The target is a putative Fis-family transcriptional regulator from Amycolatopsis methanolica, or possibly one domain of it. Its binding site is mostly helical, with a few loop residues, and mixes charged, polar and hydrophobic side chains.

Target sequence: MIEFGRAGPQTLENLSLRVAVASEHGVGDHLVDRILAPLLAQGEFGQELVSSLDAFLAAGMNTAAAAKVLVIHPNTVRYRINQAKHLSGRKLESAQDISEVGWALRRHEWKSRARRLRDSGG

Starting antibody Fv: VH: QVQLVQSGAEVKKPGSSVKVSCKASGGTFSRSSSSWVRQAPGQGLEWMGGILTYVGKANYAQKFQGRVTITADESTSTAYMELSSLRSEDTAVYYCARRPFFFAPDPNDENRNPLIWGQGTTVTVSS VL: QSALTQPASVSASPGQSITISCTGTSSAVRNILLVSWYQQHPGKAPKLLIFDLMQLASGVSHRFSGSKSGNTASLTISGLQAEDEADYYCSSHTNSGERVFGTGTKVTVL

Structure prediction before any mutation:
């Protein structure tokens, strides 16, 4: 029997990854520091790179699909992804890169959601 | 509706410092950028710096490096800009602006890029 | 020396279209595709019109549009109205991540 699975970026977006990111802190925080902190050091510009990178991976690394979600021109997506690769040092060409970037993005998102809940509760 | 309310006008002497506040009311921008832009009389807009509030780290225009400090107090939804060693050319209107960041934009969200400006704070530096 | 250069003024009659240019240098501006446009009436805070080159901000009239050619971004105002008389600024990021504003353009409605 040959089992055909879909390997690639979308396997990192499943529910199981979100559960792991929420319950494991040390690896996620290290990945955020290594991958996203160099982007976030660029201030508002860097945050725009993070947001575009997230949409790009969620869209299966399809530039046109990400551009529709972000409601921007596909050339802007291309530019931002290239800048994110340059600043993070991640080429997004291996399963390891894609998995670690996806983990960092989910961990970063999770931490910002937890902060929002505290602020609205306050 | 989120609004940004800035502190009132100030008259300062050369060599002193000014601290302008910018409070968000009617909502929360915990995941936002807070930016500061000034405009001297009859002149264009000049970006001074900004802060990503949930990261807590500021970045500054090179022109103001060493004289400007930008901070945010998320418990009060207030951002601050302090400019030291004031000179007459620092006479300007100082604006704050805030923009939230989203990870996965909601395609049904009518306000895709909400950028809110404060009303401006006039700072006059004269002897 | 501004990294983004605009004409000092542009004028036209009501109903006409105008175009405001914003020219950057590749050594000073990361990408002309990330240009935003702001409108400012006297005594008021700036208002965002266009972001990411051509995307309309919420509540902005479709009479405003953005485009580019080479290293020049353009804001076009079609069907010019009296309330469009204002100062207009382009803005983008430098290679160091700083935001910069263009030199500004005063639009006069004749």
């Amino acid at each position: 029997m040959i089992e055909f699975g879909r390997a690639g970026p979308q396997t990192l977006e499943n529910l199981s990854l979100r559960v792991a990111v929420a319950s494991e802190h040390g690896v996620g925080d290290h990945l955020v520091d290594r991958i996203l902190a160099p982007l976030l050091a660029q201030g508002e510009f860097g945050q725009e790179l993070v947001s575009s990178l997230d949409a790009f991976l969620a869209a299966g690394m399809n530039t046109a699909a990400a551009a529709k979600v972000l409601v921007i021109h596909p050339n802007t997506v291309r530019y931002r992804i290239n800048q994110a690769k340059h600043l993070s040092g991640r080429k997004l060409e291996s399963a390891q890169d894609i998995s670690e970037v996806g983990w960092a993005l989910r961990r970063h998102e999770w931490k910002s959601r937890a902060r929002r809940l505290r602020d609205s509760g306050g | 509706q989120v609004q940004l309310v800035q502190s009132g006008a100030e008259v300062k002497k050369p060599g002193s410092s000014v601290k302008v506040s910018c409070k968000a009311s009617g909502g929360t921008f915990s995941r936002s950028s807070s930016s500061w832009v000034r405009q001297a009389p009859g002149q264009g807009l000049e970006w001074m710096g900004g802060i990503l509030t949930y990261v807590g780290k500021a970045n500054y225009a090179q022109k103001f490096q060493g004289r400007v400090t930008i901070t945010a107090d998320e418990s009060t939804s207030t951002a601050y800009m302090e400019l030291s060693s004031l000179r007459s050319e620092d006479t300007a209107v100082y604006y704050c602006a805030r923009r939230p960041f989203f990870f996965a934009p909601d395609p049904n969200d009518e306000n895709r890029n909400p950028l809110i400006w404060g009303q401006g704070t006039t700072v006059t530096v004269s002897s | 020396q501004s990294a983004l250069t605009q004409p000092a003024s542009v004028s036209a009659s009501p109903g006409q279209s105008i175009t405001i240019s914003c020219t950057g240098t590749s050594s000073a501006v990361r990408n002309i595709l990330l240009v935003s446009w702001y409108q400012q009436h006297p005594g008021k805070a700036p208002k965002l019109l266009i972001f990411d080159l051509m995307q309309l901000a919420s509540g902005v009239s479709h009479r405003f549009s953005g485009s580019k050619s080479g290293n020049t971004a353009s804001l076009t105002i079609s069907g010019l109205q009296a309330e469009d008389e204002a100062d207009y600024y382009c803005s983008s990021h430098t290679n160091s991540g700083e935001r910069v504003f263009g030199t500004g353009t005063k639009v006069t409605v004749l």

All structures and binding outcomes here are computed, not measured. Numbering runs sequentially along each chain rather than by an antibody scheme. Binder residues are marked heavy or light, and the rest belong to the target. Each round edits the incumbent, the best design so far.

## Round 1: heavy 59 and 99

Problem: Should arginine in place of heavy Asn59, with proline in place of heavy Arg99, count as a predicted gain of binding?

Solution: No, predicted binding falls sharply, and the pair is dropped. Heavy Asn59 only grazes Gly43, but heavy Arg99 forms salt bridges with Glu44 and Glu48, which proline cannot make. That may be the cause, though the edits come together and the variant cannot be placed reliably.

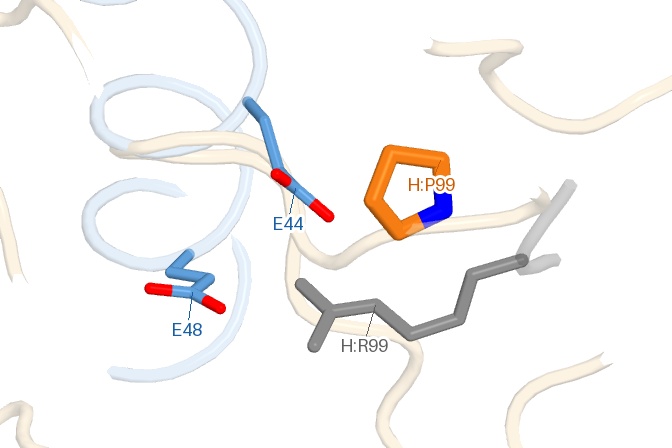
Proline (orange) in place of heavy Arg99 (gray), overlaid on the earlier pose, with target Glu44 and Glu48 (blue). Throughout, dashed lines are the polar contacts of just the one model drawn; a bond that most other predictions lack is treated as absent in the text.

## Round 2: heavy 103 and light 93

Problem: Does methionine in place of heavy Phe103, with tyrosine in place of light His93, improve or worsen predicted binding?

Solution: Neither; it looks neutral, so the incumbent stays. The phenylalanine rests against Asp54, His108 and Glu109, whereas methionine finds no lasting contact. Tyrosine lies against Phe45, as histidine does. The binder shifts, and heavy Glu74 loses its salt bridge with Arg115.

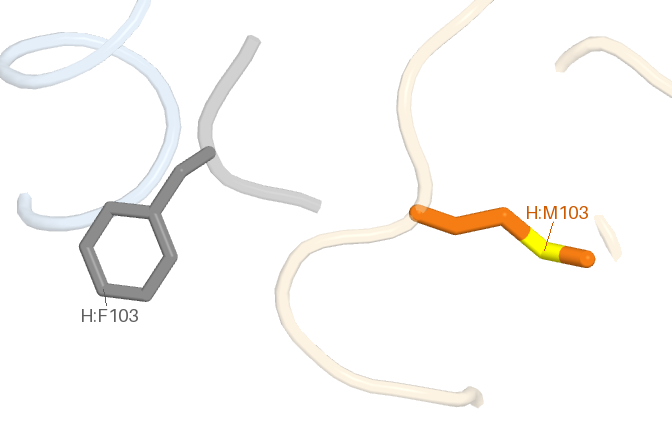
Methionine in place of heavy Phe103, with the old binder overlaid on the new pose and no target residue near enough to draw.

## Round 3: light 93

Problem: Is the variant with only tyrosine in place of light His93 predicted to bind worse than the incumbent?

Solution: No, it is better, and it becomes the incumbent. This CDR-L3 tyrosine keeps the Phe45 contact and adds hydrogen bonds to Glu44 and Glu48, probably because its hydroxyl reaches farther than histidine can. By inference, the methionine offsets this benefit in round 2.

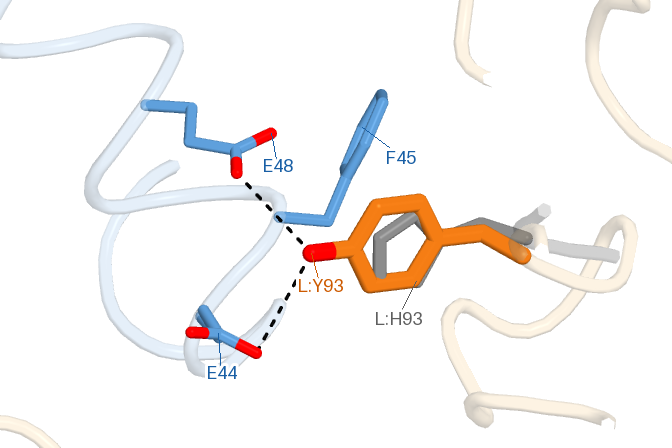
Tyrosine in place of light His93, with target Glu44, Phe45 and Glu48.

## Round 4: light 33

Problem: Would glutamate in place of light Leu33 tighten or loosen the modelled grip?

Solution: Loosen it, so the leucine stays. In CDR-L1, leucine sits against Asn75, while glutamate only brushes Asn75 and Thr76. The edit seems to trade a snug contact for a charge with no partner.

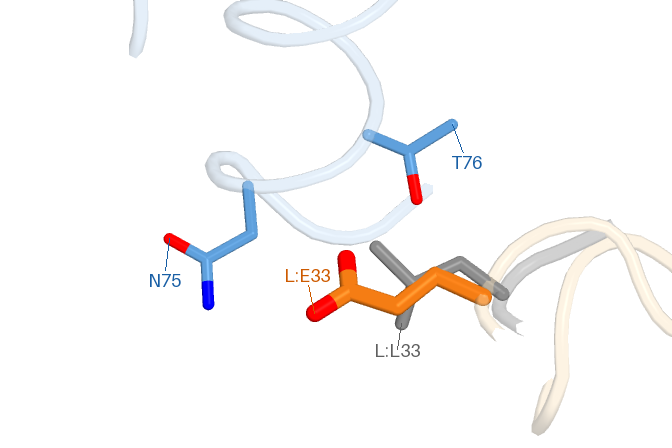
Glutamate in place of light Leu33, with target Asn75 and Thr76.

## Round 5: heavy 112

Problem: With glutamate in place of heavy Arg112, would the computed complex be more or less stable?

Solution: About equally stable, and the edit is not kept. This CDR-H3 arginine hydrogen-bonds to the Val69 backbone and leans on Val71, while glutamate holds no consistent contact. Those interactions appear dispensable here.

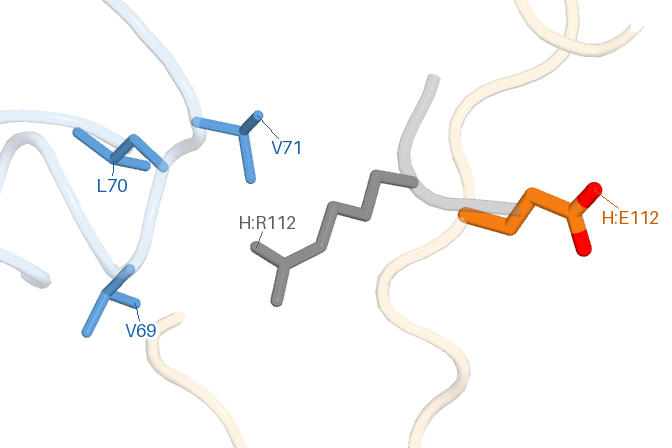
Glutamate in place of heavy Arg112, with target Val69, Leu70 and Val71.

## Round 6: light 34

Problem: Is predicted binding lower or higher with aspartate in place of light Leu34?

Solution: Lower, so the incumbent holds. Leucine nestles against Phe45 and Tyr79. Aspartate gives up both for a salt bridge with Arg80, which apparently does not repay the lost contact with the rings.

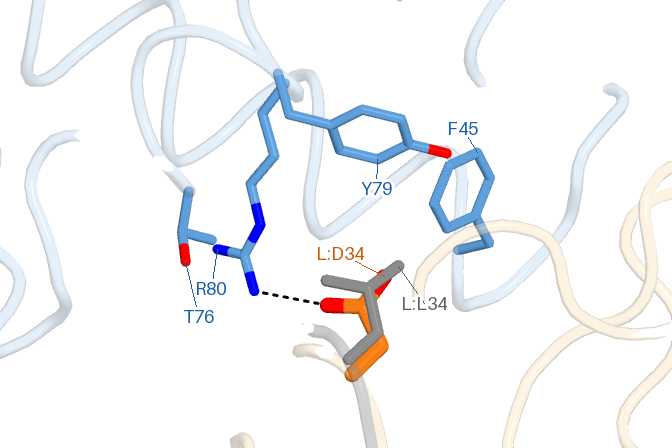
Aspartate in place of light Leu34, with target Phe45, Tyr79 and Arg80.

## Round 7: light 33 and 34

Problem: Should glutamate in place of light Leu33, with aspartate in place of light Leu34, count as a predicted gain of binding?

Solution: No, it loses binding and is set aside. The leucines' close contacts with Asn75, Phe45 and Tyr79 disappear. Aspartate pairs with Arg80 but also sits near the negative Glu48, which loses its salt bridge with heavy Arg99.

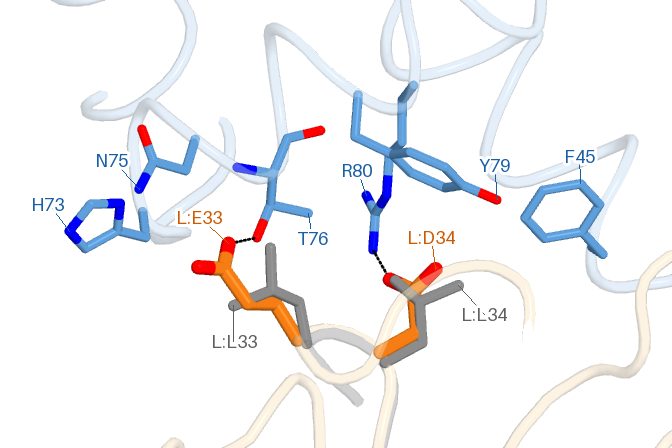
Glutamate in place of light Leu33 and aspartate in place of light Leu34, with target Phe45, Asn75, Tyr79 and Arg80.

## Round 8: light 55

Problem: Does glycine in place of light Gln55 improve or worsen predicted binding?

Solution: Neither, and the glutamine stays. It touches Ile72 from CDR-L2, whereas glycine, lacking a side chain, merely skims Val71. The contact seems to contribute little.

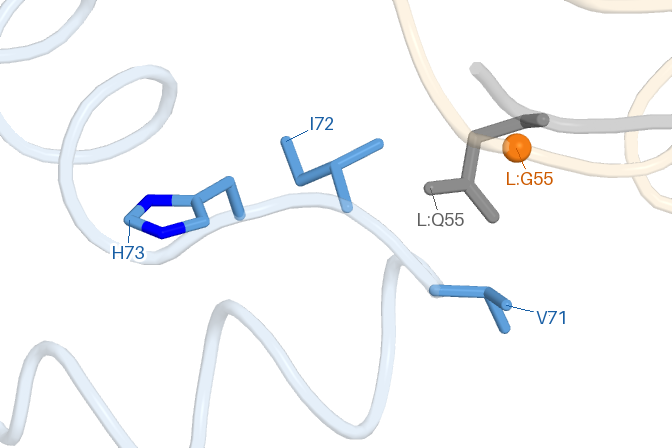
Glycine in place of light Gln55, with target Val71, Ile72 and His73.

## Round 9: heavy 101 and 112

Problem: Is the variant with leucine in place of heavy Phe101 and isoleucine in place of heavy Arg112 predicted to bind worse than the incumbent?

Solution: Yes, far worse, and it is discarded. The phenylalanine presses on Glu44 and Gln47, and the arginine reaches Val69 and Val71, but the variant has no trustworthy pose to compare. Round 5 tolerates losing the arginine, casting suspicion on the lost ring, though branched isoleucine could itself disturb the loop.

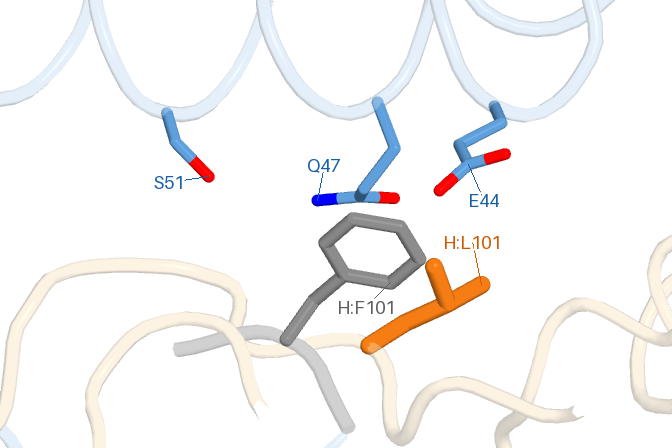
Leucine in place of heavy Phe101, with target Glu44, Gln47 and Ser51.

## Round 10: heavy 103 and 105

Problem: Would methionine in place of heavy Phe103, with serine in place of heavy Pro105, tighten or loosen the modelled grip?

Solution: Tighten it, and both edits carry forward. Methionine keeps phenylalanine's contacts with Asp54 and Glu109 but loses Val50 and His108. Proline hardly reaches Val69 and Leu70, while serine hydrogen-bonds to Asp54 through both side chain and backbone. Proline has neither a hydroxyl nor a backbone NH to offer. Only serine separates this design from that of round 2, so it probably supplies the gain.

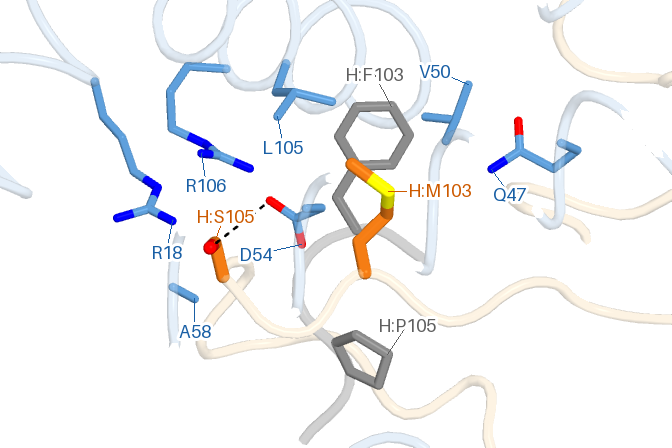
Methionine in place of heavy Phe103 and serine in place of heavy Pro105, with target Arg18, Val50, Asp54 and Arg106.

## Round 11: heavy 115 and light 31

Problem: With glutamate in place of heavy Leu115 and serine in place of light Asn31, would the computed complex be more or less stable?

Solution: More stable, giving a new incumbent. The local contacts do not explain it: serine touches Tyr79 as asparagine does, and glutamate brings a like charge near Glu44 where leucine has no regular contact. New backbone hydrogen bonds link heavy Ser33, Arg99 and Pro100 to Gln47, suggesting better seating, but neither edit can be credited alone.

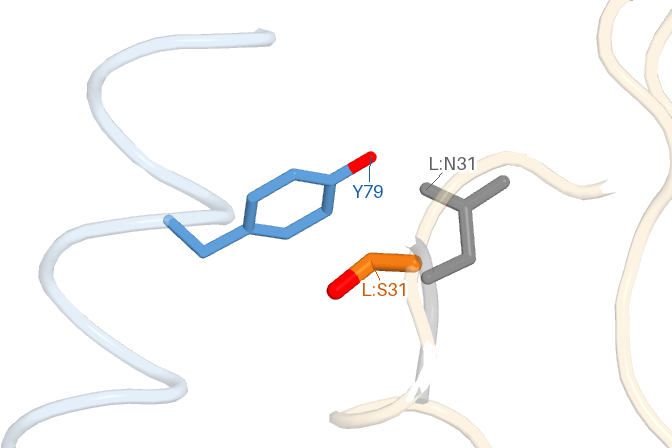
Serine in place of light Asn31, with target Tyr79.

## Round 12: light 33

Problem: In this incumbent, is predicted binding lower or higher with glutamate in place of light Leu33?

Solution: Lower, so leucine remains. Its fit against Asn75 again gives way to glancing contact with Asn75 and Thr76, and heavy Phe101 loses touch with Ser51. The preference for leucine holds in both backgrounds.

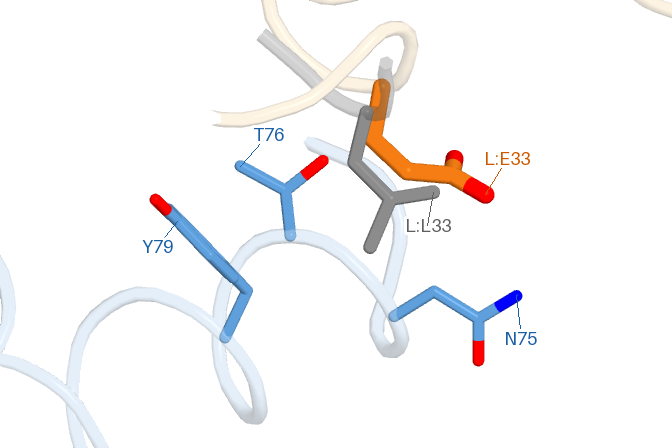
Glutamate in place of light Leu33, with target Asn75, Thr76 and Tyr79.

## Round 13: light 29 and 34

Problem: Should isoleucine in place of light Val29, with aspartate in place of light Leu34, count as a predicted gain of binding?

Solution: No, binding is neutral, and the incumbent stands. Neither residue at light 29 engages the target steadily. This time aspartate preserves leucine's contacts with Phe45 and Tyr79, adding a hydrogen bond to Tyr79 and the Arg80 salt bridge. Staying against the rings may spare it the earlier penalty, whether thanks to isoleucine or to the edits adopted since.

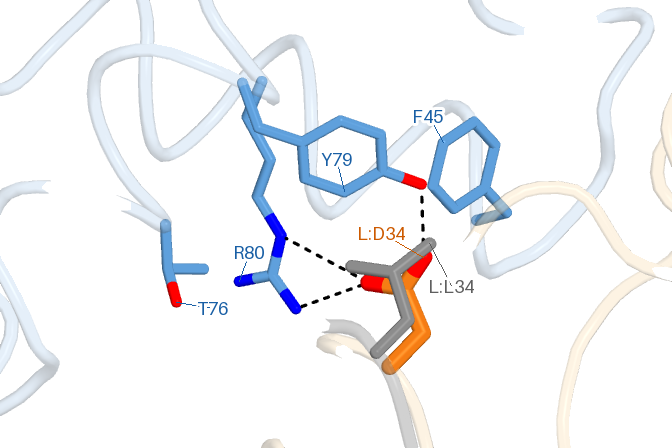
Aspartate in place of light Leu34, with target Phe45, Tyr79 and Arg80.

## Round 14: light 55 and 93

Problem: Does tryptophan in place of light Gln55, with glutamine in place of light Tyr93, improve or worsen predicted binding?

Solution: It worsens it, and neither edit is kept. Tryptophan extends the Val71 and Ile72 contacts to His73. Glutamine at light 93 retains Phe45 but loses tyrosine's hydrogen bond and packing with Glu44. The pose moves, and heavy Ser33 and Arg99 lose their backbone bonds to Gln47. Losing tyrosine is a plausible cause, though tryptophan's bulk may contribute.

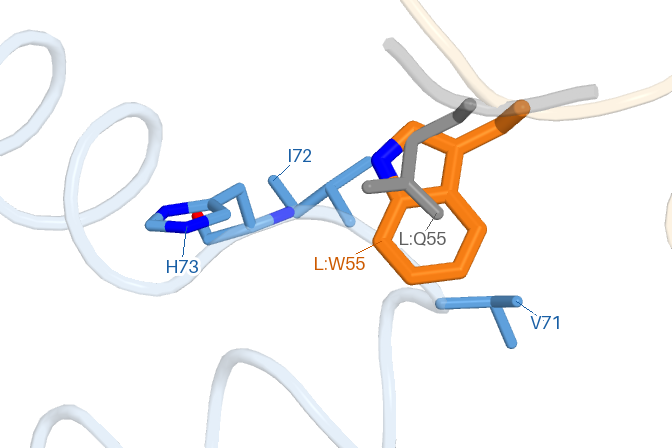
Tryptophan in place of light Gln55, with target Val71, Ile72 and His73.

## What the target wants

The best design comes from round 11 and is predicted to bind far better than the start, with a confidently modelled interface. It carries heavy Met103, Ser105 and Glu115 and light Ser31 and Tyr93.

Final design: VH: QVQLVQSGAEVKKPGSSVKVSCKASGGTFSRSSSSWVRQAPGQGLEWMGGILTYVGKANYAQKFQGRVTITADESTSTAYMELSSLRSEDTAVYYCARRPFFMASDPNDENRNPEIWGQGTTVTVSS VL: QSALTQPASVSASPGQSITISCTGTSSAVRSILLVSWYQQHPGKAPKLLIFDLMQLASGVSHRFSGSKSGNTASLTISGLQAEDEADYYCSSYTNSGERVFGTGTKVTVL

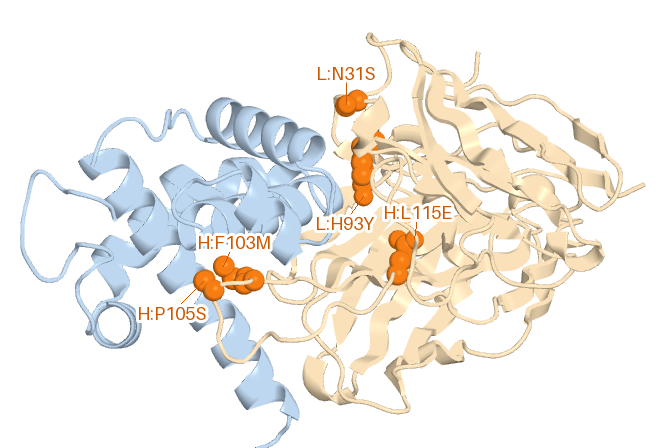
The final complex, with the target pale blue, the binder pale orange and the changed side chains as orange spheres.

The predictions favor hydrogen-bond donors facing the target's acids: tyrosine at light 93 for Glu44 and serine at heavy 105 for Asp54. They also favor leucine at light 33 against Asn75, and a side chain at light 34 that stays against Phe45 and Tyr79, most dependably leucine.

Heavy Arg99, paired with Glu48, and heavy Phe101, lying along Gln47, Val50, Ser51 and His108, look worth preserving, although neither is tested alone. So do the backbone bonds to Gln47. Light 55 tolerates glycine and heavy 112 glutamate, without predicted benefit.

The predictions argue against glutamate at light 33, against giving up ring contacts for a salt bridge with Arg80, and against the two double edits that replace heavy Arg99 or heavy Phe101.